# Tuning a minibinder against a fish pentraxin

The target, a pentraxin family member from Poeciliinae (possibly a single domain): YQMLLLLLLVASCAAIPQNLQGKMFTFPEQTNTAHVRLTTSRQNFNAVTVCFRFFTDLSREYSLFSLAVPSVYNGFLFYKSLNSFDVCVRNTCPKFEGLDFKLNKWHSVCGTWEAASGLAQLWLNGQPSSRKPASKSNINGSIIIALGQDQDSHGGAFDAKQSFVGMMSDLHMWDYRLSPCEIREYATEFGYAKGNVLNWNSLEFQTTGTVLIENNLKNCQ

The starting binder, 89 residues long: GDDDEADEIVEAFDWDFLASPPFLRFPAGKLKMALREFLRSDDEEERERLRKRMRNQLESMRAQLKEQAEEEDQERFERFMERMLELIQ

A model of the two together, with the target as the first chain:
């Protein structure tokens, strides 16, 4: 069967880890299809830290990082509302207002959560917010992680009005809460962070739709 | 369709009940928006996408309520869900 062999070849090439040092993802258009799916073998979390950098001129709401499990589609979500960043943990979405976010600037963002305290916290450019109640329940199940789209199903049901347009880089994920010093170091340093769940320098990902991998704009070449 | 009629239908659901638990507030807001878009749309592909999204959200809400809510609230949600599924079928 010629068709079976072709399907096997496509499947075997889909998930090779890559070093994206010096690179960024570019999401140039508003769509309900364009996203980056990230893969990890980790599926159960009693704590999470996710850090990344992003740049956008969007004045509307959008999804940056969406982690879904079969029973809870907003397992861990970075969502930008008009006047806040929202960090959802198992669909509970504390809002972090009053942060120094500006259009057309690179920002670093870290979101932390621990089930033991139930508290979530957002850090923008190394500056902390208040710690706020989210969920005391673990994030368990077969996870799907999407950049640039909000999951309203397990792996899909995207809404173009919530899609990210802009650039993202330096994404890392840990299964523990980073210390304040580690988060400040991430905000002021490049290339030193190494997530033990997702690591930008060895990232397993697949793009769908119009998503470009380009040299990071801080490169002068 | 008639935007006033769609808004009346949407507001006939008890959104305050649905949004009262913190873990349902965000999904409830998205569900309400999806229902309004569904009732205003005459594009069958868009309607089917929205129908599937609403079913998925209702199933996810049901699962969380089973974990975290009293039986009375679970039964009240089942009635909410049944009424919405009949409307969008």
């Amino acid at each position: 069967y010629q068709m079976l062999l072709l399907l096997l070849l496509v499947a075997s090439c889909a998930a090779i880890p890559q070093n994206l040092q010096g690179k960024m993802f570019t999401f140039p258009e508003q769509t309900n299809t364009a996203h980056v799916r990230l893969t990890t073998s980790r599926q159960n979390f009693n704590a999470v830290t996710v850090c990344f950098r992003f740049f956008t001129d969007l004045s509307r709401e959008y999804s940056l990082f969406s982690l879904a499990v079969p029973s809870v589609y907003n397992g861990f979500l970075f969502y930008k509302s008009l006047n806040s960043f929202d960090v959802c943990v198992r669909n509970t979405c504390p809002k972090f207002e009053g942060l120094d976010f500006k259009l057309n600037k690179w920002h670093s963002v870290c979101g932390t959560w621990e089930a033991a305290s139930g508290l979530a916290q957002l850090w923008l450019n190394g500056q902390p917010s208040s710690r706020k109640p989210a969920s005391k329940s673990n994030i368990n199940g077969s996870i799907i992680i999407a950049l640039g789209q909000d999951q309203d199903s397990h792996g899909g049901a995207f809404d173009a009005k919530q899609s990210f347009v802009g650039m993202m880089s330096d994404l890392h994920m840990w299964d523990y809460r980073l210390s304040p010093c580690e988060i400040r170091e991430y905000a002021t340093e490049f290339g030193y962070a190494k997530g033990n769940v997702l690591n930008w320098n060895s990232l397993e990902f697949q793009t769908t739709g119009t998503v470009l991998i380009e040299n990071n704009l801080k490169n002068c070449q | 369709g008639d935007d006033d009629e769609a808004d009346e239908i949407v507001e006939a659901f008890d959104w305050d009940f649905l949004a009262s638990p913190p873990f349902l507030r965000f999904p409830a807001g998205k569900l309400k928006m999806a229902l309004r878009e569904f009732l205003r749309s005459d594009d069958e592909e868009e309607r089917e996408r929205l129908r599937k999204r609403m079913r998925n959200q209702l199933e996810s809400m049901r699962a969380q309520l089973k974990e975290q809510a009293e039986e009375e609230d679970q039964e009240r949600f089942e009635r909410f869900m049944e009424r919405m599924l009949e409307l969008i079928q």

All structures and binding effects here came from computation, not from measurement.

The target's site consisted mostly of loops. It offered a nonpolar patch around L77, Y79, C88 and C93, an acidic cluster of D150, D152 and D159, and the stretches S71–N74 and R90–T92. The binder met these mainly through helices 3 and 4. Each mutant was built on, and compared with, the best design so far, called the reference.

## Helices 3 and 4 against the target's loops

The first mutant was P22→N + R49→M + Q57→S + S60→N. Loop residue P22 and helix 4 residues R49 and Q57 had only grazed the target, while S60, also on helix 4, hydrogen-bonded to the backbone of target S71 and rested against Y73. From what the model said, these swaps likely diminished binding. No reliable bound arrangement emerged, and no single swap could be blamed.

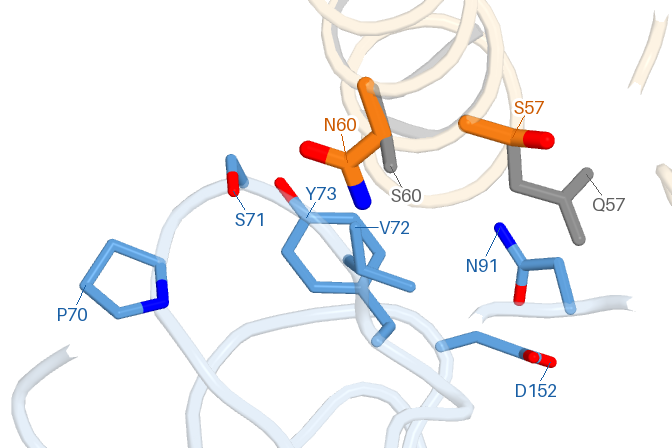
S60→N and Q57→S overlaid on the reference pose, with old side chains gray, new ones orange and target residues, including S71, Y73 and D152, blue. Here and below, any dashes link polar atoms that lie close in one sampled model; the text follows the consensus of the predictions, so the two can differ.

Next came K30→E + S60→N. Besides replacing that serine, it removed a helix 3 lysine that formed salt bridges with target D150 and D152 and a hydrogen bond with Q162. The predicted effect was a looser hold, with the binder's placement uncertain. A glutamate facing aspartates would plausibly be repelled, although S60→N may also have contributed.

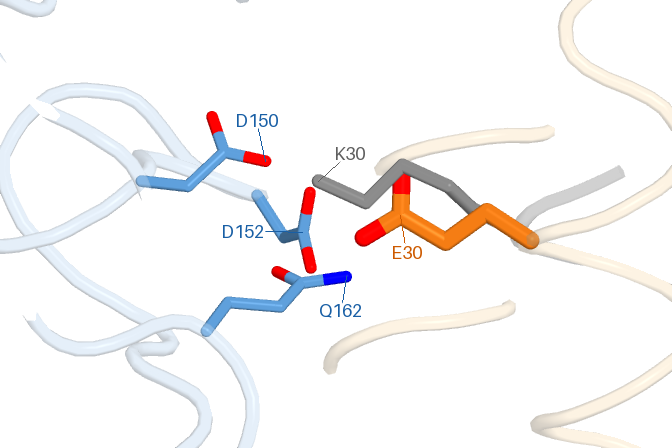
K30→E overlaid on the reference pose beside target D150, D152 and Q162.

As for M33→R, which replaced a helix 3 methionine that brushed target Q162, the binder ended up binding worse in the model. There was no dependable structure to explain why.

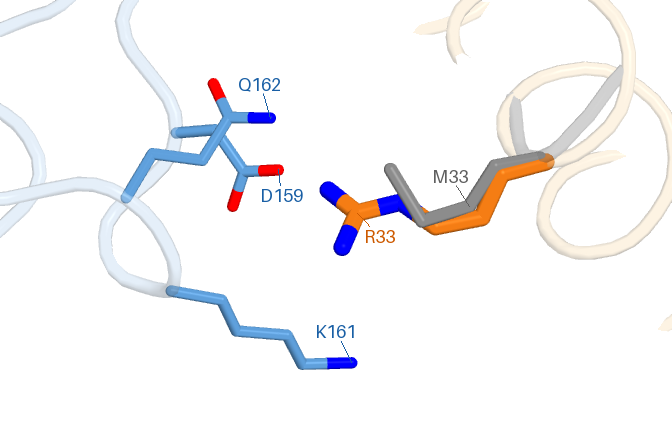
M33→R overlaid on the reference pose near target D159, K161 and Q162.

The binder was then modified through F26→Y + K30→T + E37→I + R49→S. On helix 3, F26 had nestled into the nonpolar patch, K30 had paired with the acidic cluster, and E37 with target K161; R49 had skimmed target N32. Predicted affinity fell, and the complex could not be modelled with confidence. Lost salt bridges or a hydroxyl in greasy surroundings could each have been responsible.

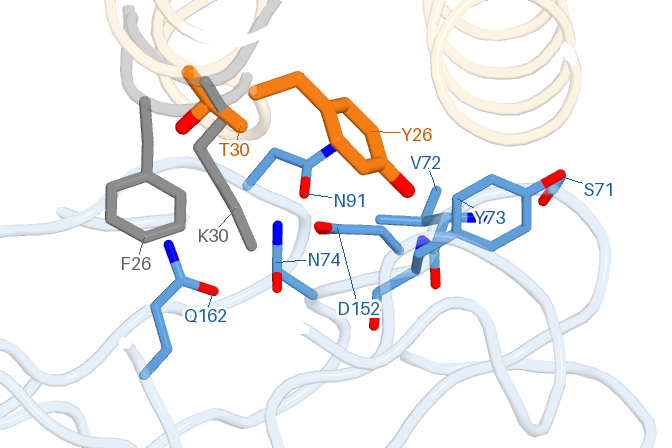
F26→Y and K30→T overlaid on the reference pose, with target residues including N74, D152 and Q162.

## Around the acidic cluster

E37→D shortened the glutamate that paired with target K161 but also lay near the like-charged D159. In the model, the change seemed to help. The aspartate kept the salt bridge without the close approach to D159, which probably eased repulsion. This mutant became the reference.

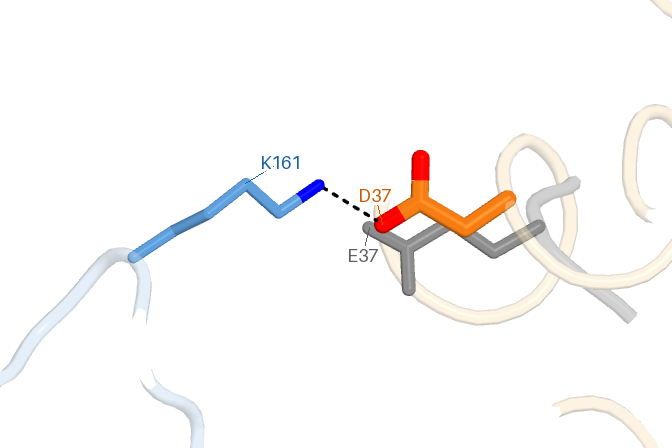
E37→D beside target K161.

P27→I + R49→H replaced a helix 3 proline resting on target N91 and the arginine that skimmed target N32. This mutant's predicted affinity increased, and both swaps were carried forward. I27 still leaned on N91, while H49 lay against target A157 and took over from binder R53 a hydrogen bond to the backbone of target F158. Binder R53 and Q57 gained packing against target A157 and D152, respectively. A closer fit along this loop may explain the gain, though neither swap was tested alone.

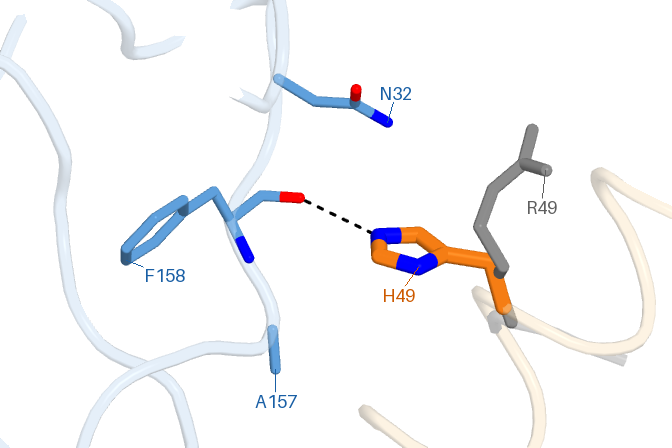
R49→H with target N32, A157 and F158.

## Along the target's R90–T92 stretch

F23→V altered a binder loop residue in slight contact with target R90, N91 and T92. According to the model, it likely diminished binding greatly. Valine settled against N91, but binder H49 and N56 lost their packing, and S60 its bond to target S71. Losing the aromatic ring may have shifted how the binder sat.

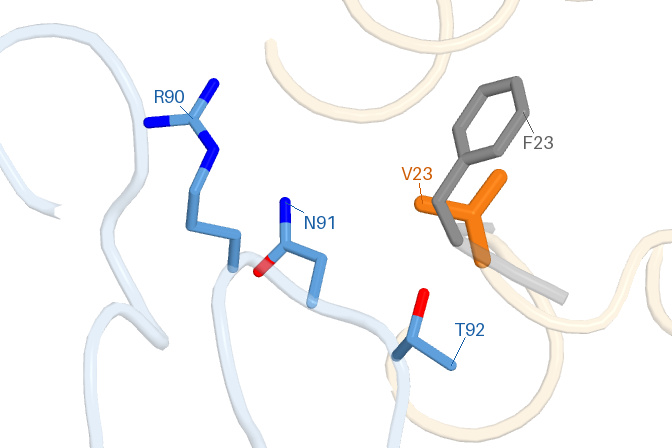
F23→V with target R90, N91 and T92.

F23→Y + R40→L + N56→G + Q64→S changed that position along with three helical ones. R40 had made no lasting target contact, N56 had rested on target Y73, and Q64 had packed against target V72 and N91 while hydrogen-bonding to N91 and the R90 backbone. The computed hold was far tighter, and this mutant became the reference.

Y23 and G56 touched the target only lightly, L40 had no lasting partner, and S64 kept a hydrogen bond to N91. Meanwhile, binder S60 gained hydrogen bonds with target Y73 and N91, and R53 regained its bond to target F158. Smaller side chains at 56 and 64 perhaps let helix 4 sit closer, but the credit belonged to the whole set.

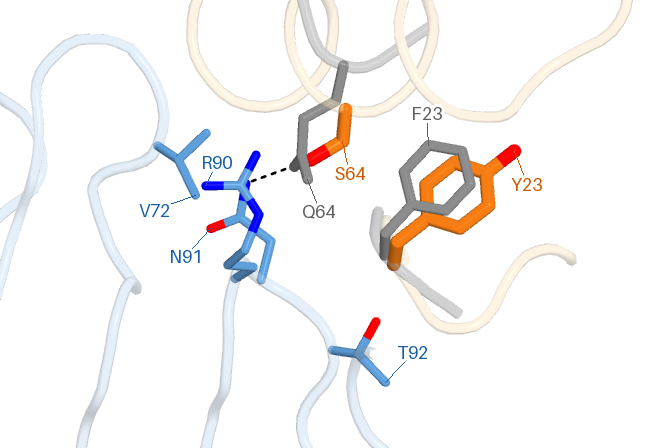
Q64→S and F23→Y with target V72, R90, N91 and T92.

As for P22→Q, which replaced the loop proline grazing target N91, T92 and C93, the binder was predicted to bind far worse. Q22 only brushed T92, yet binder Y23 gained packing there, and binder R25 gained a salt bridge with target D86 and a hydrogen bond to C93. These contacts did not explain the loss; proline's rigidity may have been shaping the loop.

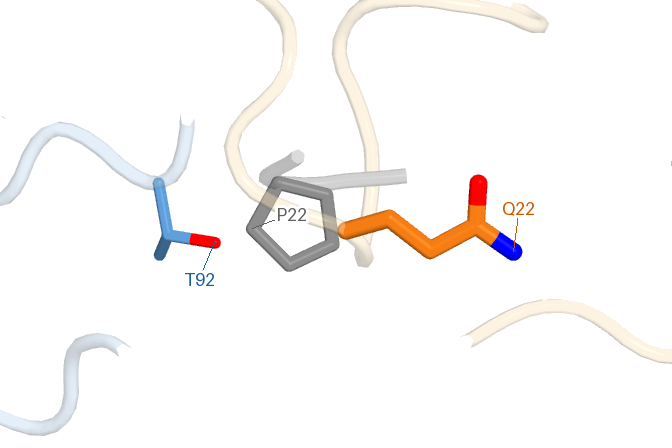
P22→Q beside target T92.

Through E59→I + E67→D, helix 4 was modified at a glutamate hydrogen-bonded to target Y73 and another paired with target R90. Computed affinity held about steady, and the reference stayed. I59 merely grazed target S71 and Y73, while D67 preserved the salt bridge. Either the lost hydrogen bond mattered little or the swaps offset each other.

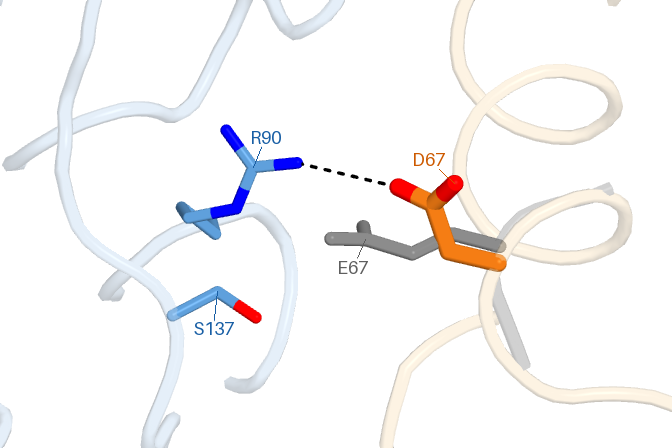
E67→D with target R90 and S137.

## The helices around target D152

Q57→H replaced a glutamine that lay against target D152 and hydrogen-bonded to it. The change seemed to hurt predicted binding badly. Histidine kept both interactions, and binder R53 gained a salt bridge with D152. However, R53 lost its bond to the target's F158 backbone, and the backbone of binder S60 lost its bond to target N91. The stiffer ring may have nudged helix 4 out of alignment.

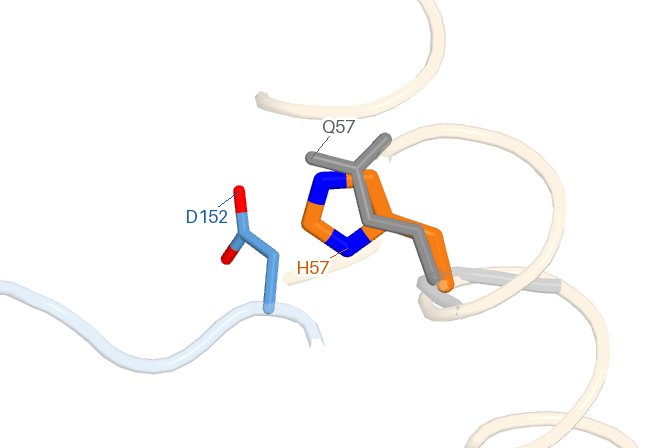
Q57→H beside target D152.

M33→R + Q57→H changed the same glutamine along with a methionine that now had no lasting target contact. This mutant's modelled affinity decreased sharply. R33 brushed target E61, Y79 and Q162, and the other contacts shifted as with Q57→H alone, suggesting that histidine was enough to cause the drop.

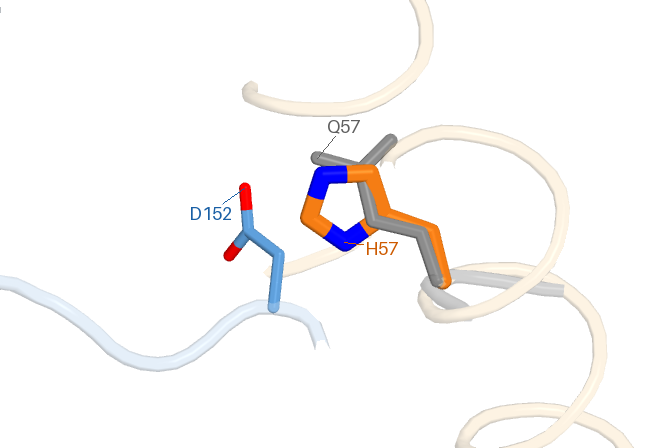
Q57→H in the double mutant, beside target D152.

L31→A trimmed a helix 3 leucine with no persistent target contact. From what the model said, it likely weakened binding greatly. Alanine had no such contact either, but binder R53 lost its packing on target D152 and its bond to F158, despite gaining a D152 salt bridge, and binder A63 came away from target S71. The leucine probably supported the binder's own fold.

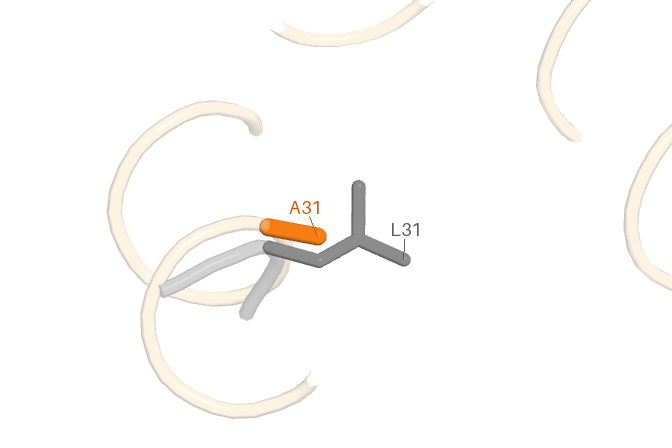
L31→A, with no target residue near enough to be drawn.

I27→A + R53→E + E59→K + S60→N changed residues across the interface. I27 had rested on target N91, R53 had paired with target D159 and bonded to F158, E59 had bonded to target Y73, and S60 to target S71, Y73 and N91. The predicted hold was far looser, with no trustworthy placement of the binder. Reversing R53's charge beside the acidic cluster was one plausible cause, and crowding at position 60 another.

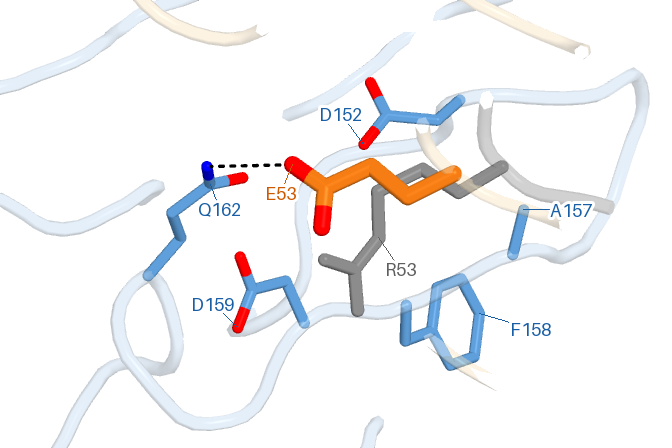
R53→E with target D152, A157, F158, D159 and Q162.

D4→E + Q57→H altered a helix 1 aspartate without lasting target contact, plus the glutamine on target D152. The binder ended up binding far worse in the model. E4 found no steady partner, and the contact shifts of the other H57 mutants recurred, again implicating histidine.

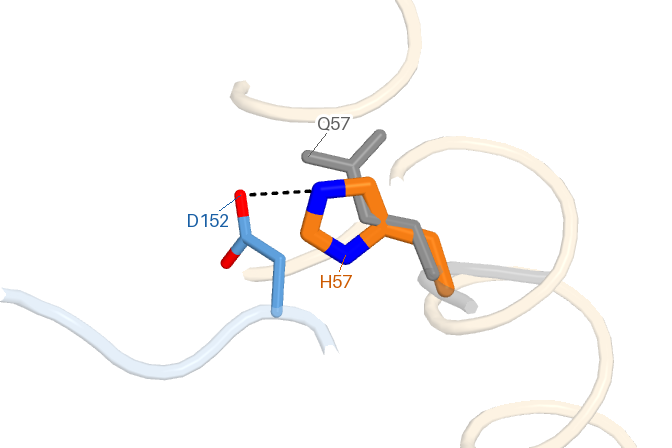
Q57→H in this mutant, beside target D152.

## The interface as a whole

The best design carried F23→Y + P27→I + E37→D + R40→L + R49→H + N56→G + Q64→S. It was predicted to bind far better than the start, with a confidently modelled interface.

Its sequence: GDDDEADEIVEAFDWDFLASPPYLRFIAGKLKMALRDFLLSDDEEEREHLRKRMRGQLESMRASLKEQAEEEDQERFERFMERMLELIQ

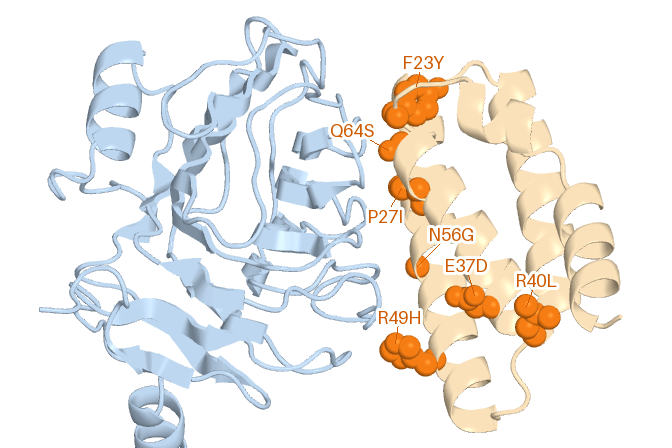
The final complex, with the target pale blue, the binder pale orange and side chains that differ from the start as orange spheres.

On the binder's helix 3, the predictions favored a nonpolar ring at 26 for the target's greasy patch, isoleucine at 27 against target N91, lysine at 30 facing target D150 and D152, and a short acid at 37 for target K161. On helix 4, they favored H49 and R53 along the target's A157–D159 loop, glutamine at 57 on target D152, small residues at 56, 60 and 64 near target Y73 and N91, and an acid at 67 for target R90. Several of these preferences rested only on contacts and combined swaps.

The predictions disfavored histidine at 57, arginine at 33 and, in combinations only, asparagine at 60 or acids at 30 and 53. They also favored keeping the binder's P22, L31 and an aromatic residue at 23, which mattered despite making little or no contact with the target.